# Mutating an antibody Fv against a RelE/ParE family toxin

The target is a bacterial type II toxin-antitoxin system RelE/ParE family toxin.

Target sequence: MTKVADKFFSKHKKVYEKFIENIKSYYHFKNPNVDIKAMKSYKNLYRMRINDYRVVYKLVNGEIKIVSVIAVGSRGQIYNDF

Starting Fv, numbered sequentially along each chain: VH: QVQLQESGPGLVAPSQSLSITCTVSGFSLTFSFLNWVRQPPGKGLEWLGMIDGYESTEYNSALKSRLSISKDNSKSQVFLKMNSLHTDDTARYYCARSNLLGIVYWGQGTTVTVSS VL: DIVLTQSPASLSASVGETVTITCRASGNINNNLAWYQQKQGKSPQLLVYYANNLLDGVPSRFSGSGSGTQYSLKINSLQPDDFGSYYCQHLYRSPSTFGGGTKLEIK

Co-folded model of the target and the binder:
Amino acid sequence: MTKVADKFFSKHKKVYEKFIENIKSYYHFKNPNVDIKAMKSYKNLYRMRINDYRVVYKLVNGEIKIVSVIAVGSRGQIYNDF
Amino acid sequence: QVQLQESGPGLVAPSQSLSITCTVSGFSLTFSFLNWVRQPPGKGLEWLGMIDGYESTEYNSALKSRLSISKDNSKSQVFLKMNSLHTDDTARYYCARSNLLGIVYWGQGTTVTVSS
Amino acid sequence: DIVLTQSPASLSASVGETVTITCRASGNINNNLAWYQQKQGKSPQLLVYYANNLLDGVPSRFSGSGSGTQYSLKINSLQPDDFGSYYCQHLYRSPSTFGGGTKLEIK
């Protein structure tokens, strides 16, 4: 997990809270309505949409490792890279 | 290396309050859940509650009115407080880290005896 | 709250035997069930997650099964190291709860 991702979530607590809520809903409740997609080019790499953000993460033995958080604006505007 | 260590008072009088500190190292709190679990002598495990990376908490329903879980990220510490102790609260108290699979890392636990 | 009922509460078995421990939930927990082993004087250890997946390093003689409200842990060909207590736990909703435990003793 990168220090940039930690800094992002500390400043965007509501995005963090929704991320954790969606993780619980998807992996514990098997809720298909959570906006999570596996990234086909990579095993164990996933993307979750939360409003204007996309959180890219890996799962390794149940541990979440954030790869990037992308703030999506008009036509690919990016607030963070990674 | 993931480590969790509980520190508690040992002996406490009935009606008083219990405070236990869990000191952690070797992992990120951001996507971990810190659980408290207790075990009375010779009996089974009882889940008490948990706290996530940004202080959202969940509690055992029967004990919720007496429990408080909090943390201090700067000290890498998680705290359990329990008010209005009964002798039935005598147990070994564990702090433990869970992930999406379950509770993977456990402290050794600390024994708390509630007695006059 | 969802209550987990384990059975049997205790059993005795010999090395080499196969045993099955059951965990029944008072409501559907959608396979969100874990199994733990606790050896005397030690902290619990996770064995099985999401009902039927072994944690890395757990011997293949352990297996979990079940769905809905009915779950089992099976231990084939018991070894001396397998004796101790076993607990199920659901992670389906708050509050999480443990089963009452099963003590497995050497005969």

All structures and binding changes here are computed predictions, not measurements.

## Heavy D to W at position 52, light L to D at position 91

Is this mutant worse at binding than its parent, the starting design?

No, predicted binding is about equal, so the parent stays. Heavy W52 lies against target I20 and K24, while light D91 forms a salt bridge with K24 and a hydrogen bond with H28. These added contacts bring no evident benefit.

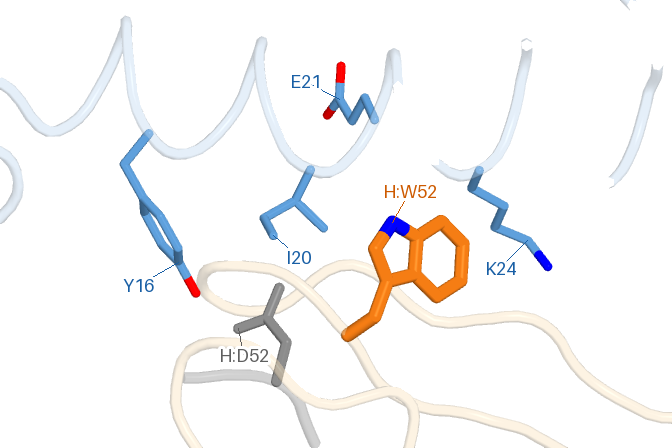
Heavy D to W at position 52 (old side chain gray, new orange), with target I20, E21 and K24 in blue. Throughout, dashed lines are the polar contacts of just the one model drawn; a bond that most other predictions lack is treated as absent in the text.

## Heavy D to W at position 52, light L to R at position 91

Should I expect better or worse binding if I order this mutant?

Better; predicted binding improves, and it becomes the parent. Where heavy D52 only grazes target I20, the broad tryptophan ring covers I20, E21 and K24 and hydrogen-bonds to E21. Light R91 merely brushes target H28 and F29. The previous mutant also has W52, so arginine appears preferable to aspartate at light 91, though its contacts do not show why.

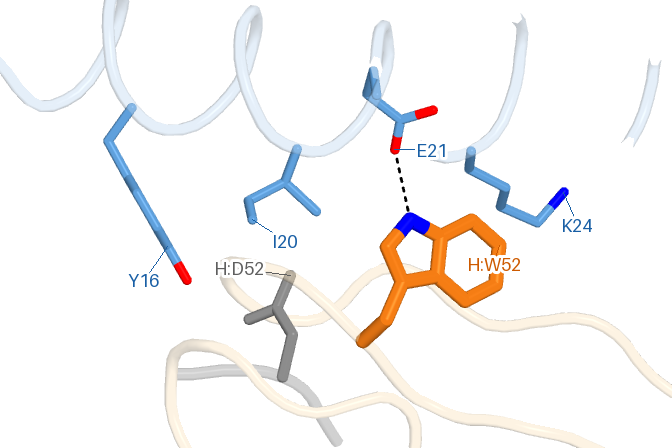
Heavy D to W at position 52, with target I20, E21 and K24.

## Heavy Y to K at position 54, heavy N to L at position 99

Would you expect these mutations to destabilise the complex?

Yes, it is likely much less stable, and the parent stays. The mutant cannot be placed reliably, so its contacts are unknown. In the parent, heavy Y54 rests on target E17, and heavy N99 hydrogen-bonds to target E63 and the N61 backbone. Leucine's side chain cannot make those bonds, which may contribute.

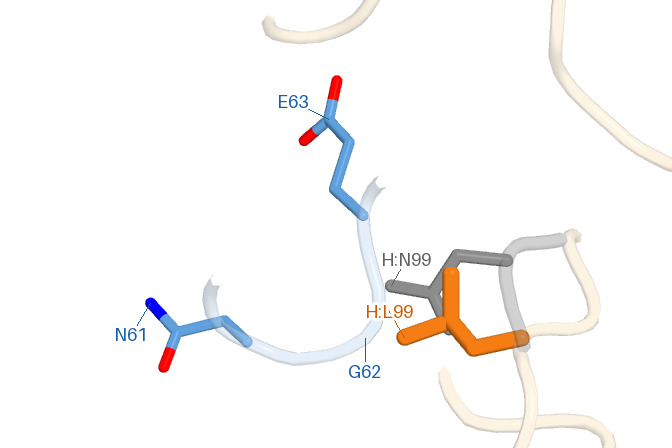
Heavy N to L at position 99, with target N61, G62 and E63.

## Heavy L to I at position 100, light S to T at position 94

Does this mutant bind worse than the parent?

No, it is predicted to be equivalent and is not kept. Heavy I100 retains leucine's backbone hydrogen bond to target G62 and its contacts with Y27 and L59, but loses I64. Light T94 barely reaches target F29. Both conservative changes seem tolerated.

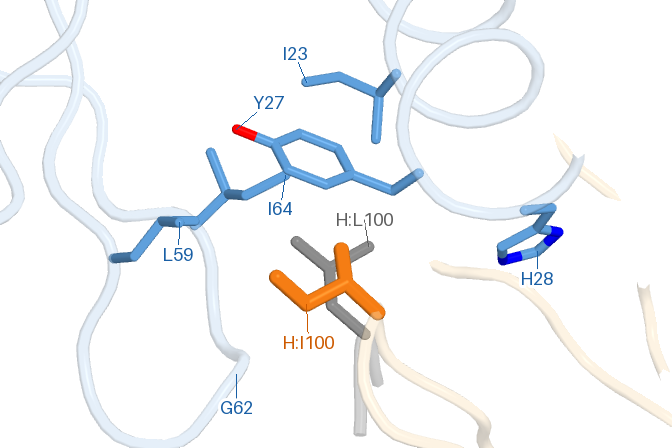
Heavy L to I at position 100, with target Y27, L59, G62 and I64.

## Heavy M to Y at position 50, light R to Y at position 91

I'm considering ordering this mutant: does it bind better or worse?

Worse; predicted binding drops, and the parent stays. Heavy Y50, like methionine, only skims target K24. Light Y91 settles against target H28, while heavy L100 trades target L59 for I23 and H28. The contacts do not clearly explain the drop.

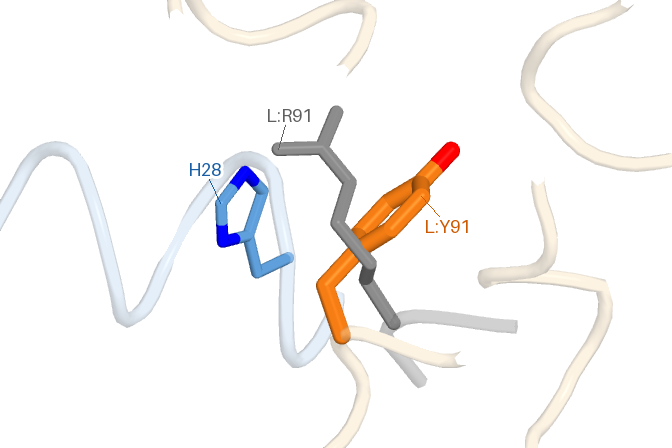
Light R to Y at position 91, with target H28.

## Heavy T to R at position 30, heavy L to T at position 100

Are these mutations likely to destabilise the complex?

No, it is predicted to be far more stable, and this mutant becomes the parent. In CDR-H1, heavy R30 keeps threonine's contacts with target Y16, and its long, positive side chain adds a salt bridge to D6 and hydrogen bonds to S10 and the D6 backbone. In CDR-H3, heavy T100 gives up target L59 but adds a second hydrogen bond to the G62 backbone, presumably through its hydroxyl. Either mutation or both could supply the gain.

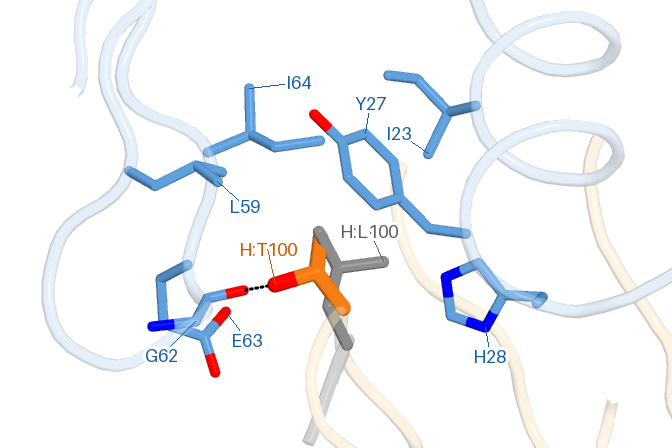
Heavy L to T at position 100, with target Y27, L59, G62 and I64.

## Heavy R to S at position 30, heavy Y to D at position 54

Is this mutant a weaker binder than the parent?

Yes, it is predicted to be far weaker and is discarded. The short heavy S30 keeps only the backbone bond to target Y16, losing D6 and S10. Heavy D54 contacts target Y16 and I20, but replaces a ring resting on E17 with a charge that E17 may repel.

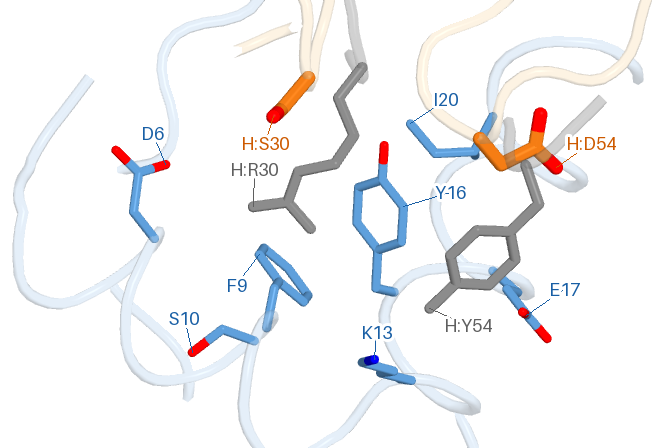
Heavy R to S at position 30 and Y to D at position 54, with target D6, S10, Y16 and E17.

## Heavy G to I at position 53, light R to V at position 93

Would ordering this mutant get me a better or worse binder?

Much worse; predicted binding falls sharply, so the parent stays. Heavy I53 presses on target I20, which glycine hardly meets, but heavy R30 loses its bonds to target D6 and S10. Added bulk in CDR-H2 may displace the neighbouring loop. Light 93 only brushes target F29 either way.

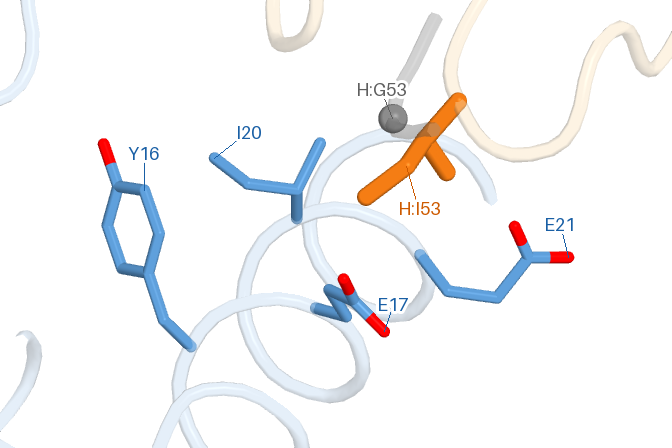
Heavy G to I at position 53, with target Y16 and I20.

## Heavy F to L at position 31, heavy S to H at position 56

Would you expect this pair to weaken the complex?

Yes, it is likely destabilised, and neither mutation is kept. The smaller heavy L31 holds target M1, F9 and Y16 but loses D6. Heavy H56 hydrogen-bonds to target E17, whereas serine bonds to E21. Heavy R30 also loses two hydrogen bonds, so part of the cost may be indirect.

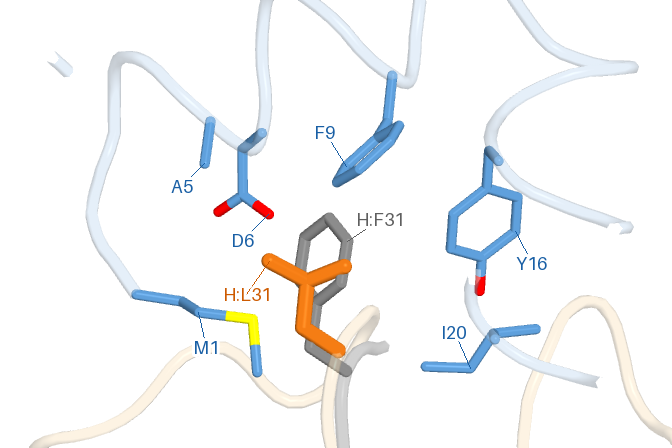
Heavy F to L at position 31, with target M1, D6, F9 and Y16.

## Light N to D at position 32, light Y to K at position 92

Is this mutant worse at binding than the parent?

No, it is predicted to bind better and becomes the parent. Light N32 has no stable contact, whereas the negative D32 forms a salt bridge with target K30. Light K92 loses tyrosine's backbone hydrogen bond to that lysine, which now also lies near the like-charged light R91. The salt bridge plausibly outweighs these costs, though neither mutation is tested alone.

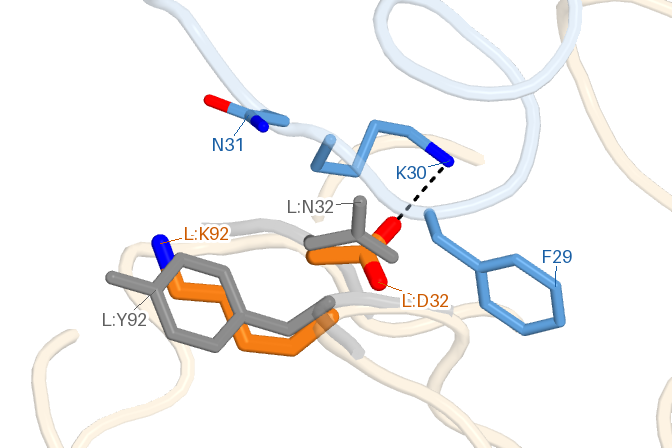
Light N to D at position 32 and Y to K at position 92, with target F29 and K30.

## Heavy R to T at position 30, heavy S to G at position 98

Before I order it, does this mutant bind better or worse?

Worse; computed binding drops, and the parent stays. Heavy T30 touches target I20 in place of arginine's network with D6, S10 and Y16. Heavy G98 loses serine's hydrogen bond to target H28. Both losses may matter.

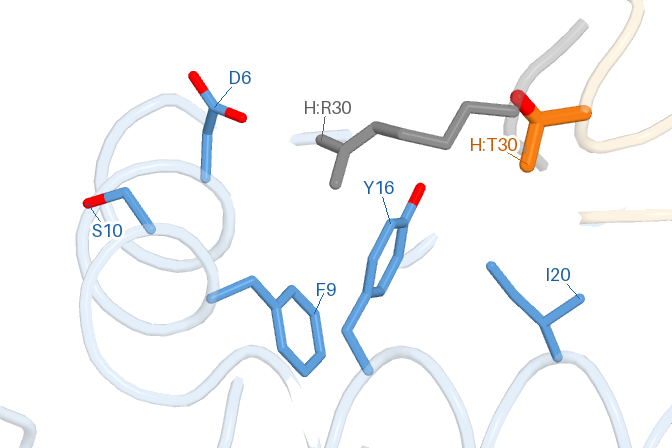
Heavy R to T at position 30, with target D6, S10, Y16 and I20.

## Heavy Y to W at position 54, heavy Y to A at position 105

Should these mutations destabilise the complex?

Yes, the predicted loss is large, and the parent stays. Heavy W54 keeps target Y16 and E17 and adds K13, while heavy A105 loses only a glancing contact with target E63. That explains little. Heavy Y105 may instead support the binder's shape, since heavy W47 and M50 lose target F29 and heavy S98 loses target H28.

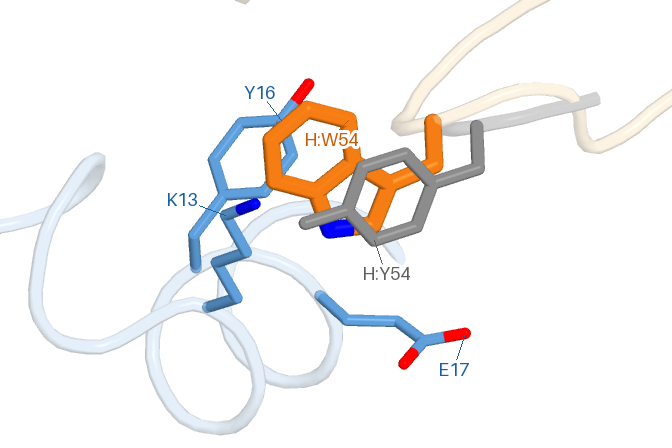
Heavy Y to W at position 54, with target K13, Y16 and E17.

## Heavy T to Q at position 100, light D to N at position 56

Does this mutant bind less well than the parent?

Yes, it is predicted to be far worse and is dropped. Its placement on the target is too uncertain to assign contacts. In the parent, heavy T100 fits against target Y27, G62 and I64, a site that may not suit the longer, polar glutamine. Light D56 scarcely meets target N61, but its mutation could also contribute.

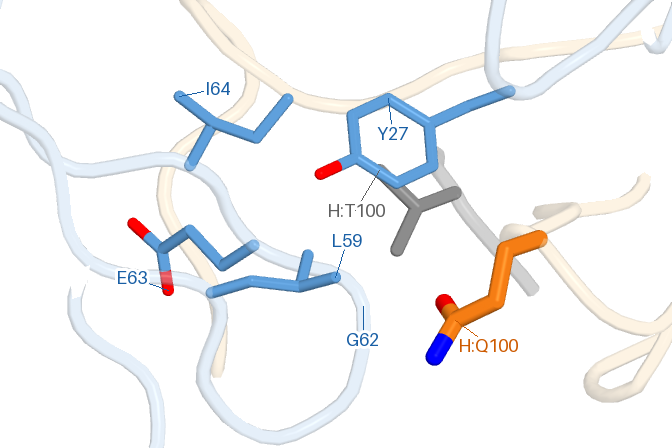
Heavy T to Q at position 100, with target Y27, G62 and I64.

## Heavy M to Y at position 50, heavy Y to R at position 54

If I order this mutant, is binding likely to be better or worse?

Worse; modelled binding drops, so the parent stays. The flexible heavy M50 nestles against target K24 and F29, which the rigid tyrosine only grazes. Heavy R54 gains a salt bridge with target E17 but gives up ring packing on Y16 and E17. The new charge pair apparently does not repay the lost packing.

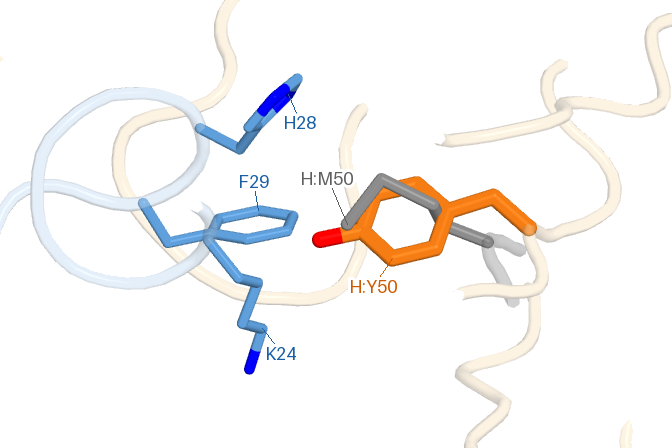
Heavy M to Y at position 50, with target K24, H28 and F29.

## Heavy W to R at position 52, heavy R to N at position 97

Would you expect a less stable complex from this pair?

Yes, it is likely far less stable, and the parent stays. Heavy R52 pairs with target E17, abandoning tryptophan's hold on I20, E21 and K24. The neutral heavy N97 loses the salt bridge to target E63. The binder shifts and heavy R30 loses several contacts, perhaps because two anchors go at once.

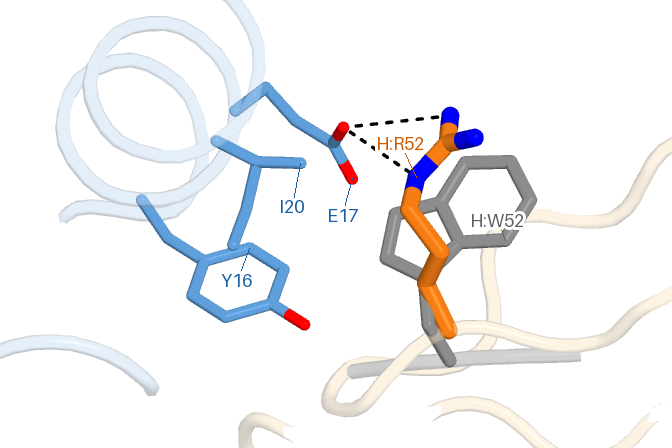
Heavy W to R at position 52, with the old binder overlaid on the new pose beside target Y16, E17 and I20.

## What this target wants from a binder

The best design carries heavy R30, W52 and T100 with light D32, R91 and K92, and is predicted to bind far better than the start.

Final sequence: VH: QVQLQESGPGLVAPSQSLSITCTVSGFSLRFSFLNWVRQPPGKGLEWLGMIWGYESTEYNSALKSRLSISKDNSKSQVFLKMNSLHTDDTARYYCARSNTLGIVYWGQGTTVTVSS VL: DIVLTQSPASLSASVGETVTITCRASGNINNDLAWYQQKQGKSPQLLVYYANNLLDGVPSRFSGSGSGTQYSLKINSLQPDDFGSYYCQHRKRSPSTFGGGTKLEIK

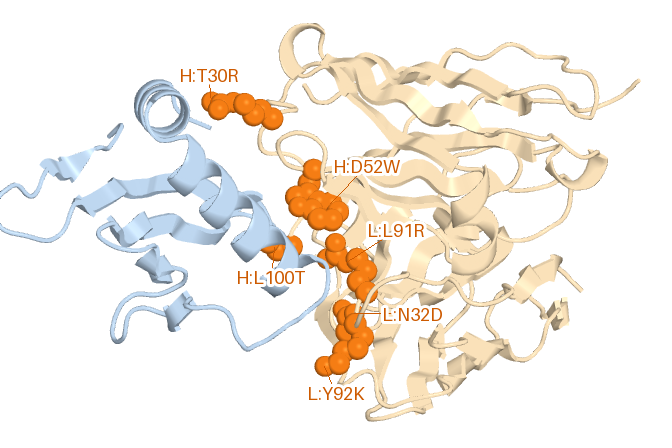
The final complex, with the target pale blue, the binder pale orange and the changed side chains as orange spheres.

Because mutations come in pairs, individual preferences are inferred. Along the target's helices, the predictions favor arginine at heavy 30 for D6 and S10, and aromatic rings at heavy 31, 33, 52 and 54 over F9, Y16, I20 and K24. Around target G62 and E63, they favor a positive charge at heavy 97 and compact hydrogen-bonding residues at heavy 99 and 100. They also favor an acid at light 32 opposite target K30.

They disfavor mutants that shorten heavy R30, add bulk at heavy 50 or 53, put a charge at heavy 54 or glutamine at heavy 100, or remove the ring at heavy 105. Several mutants gain a contact yet lose predicted binding, so weigh each addition against what it disturbs.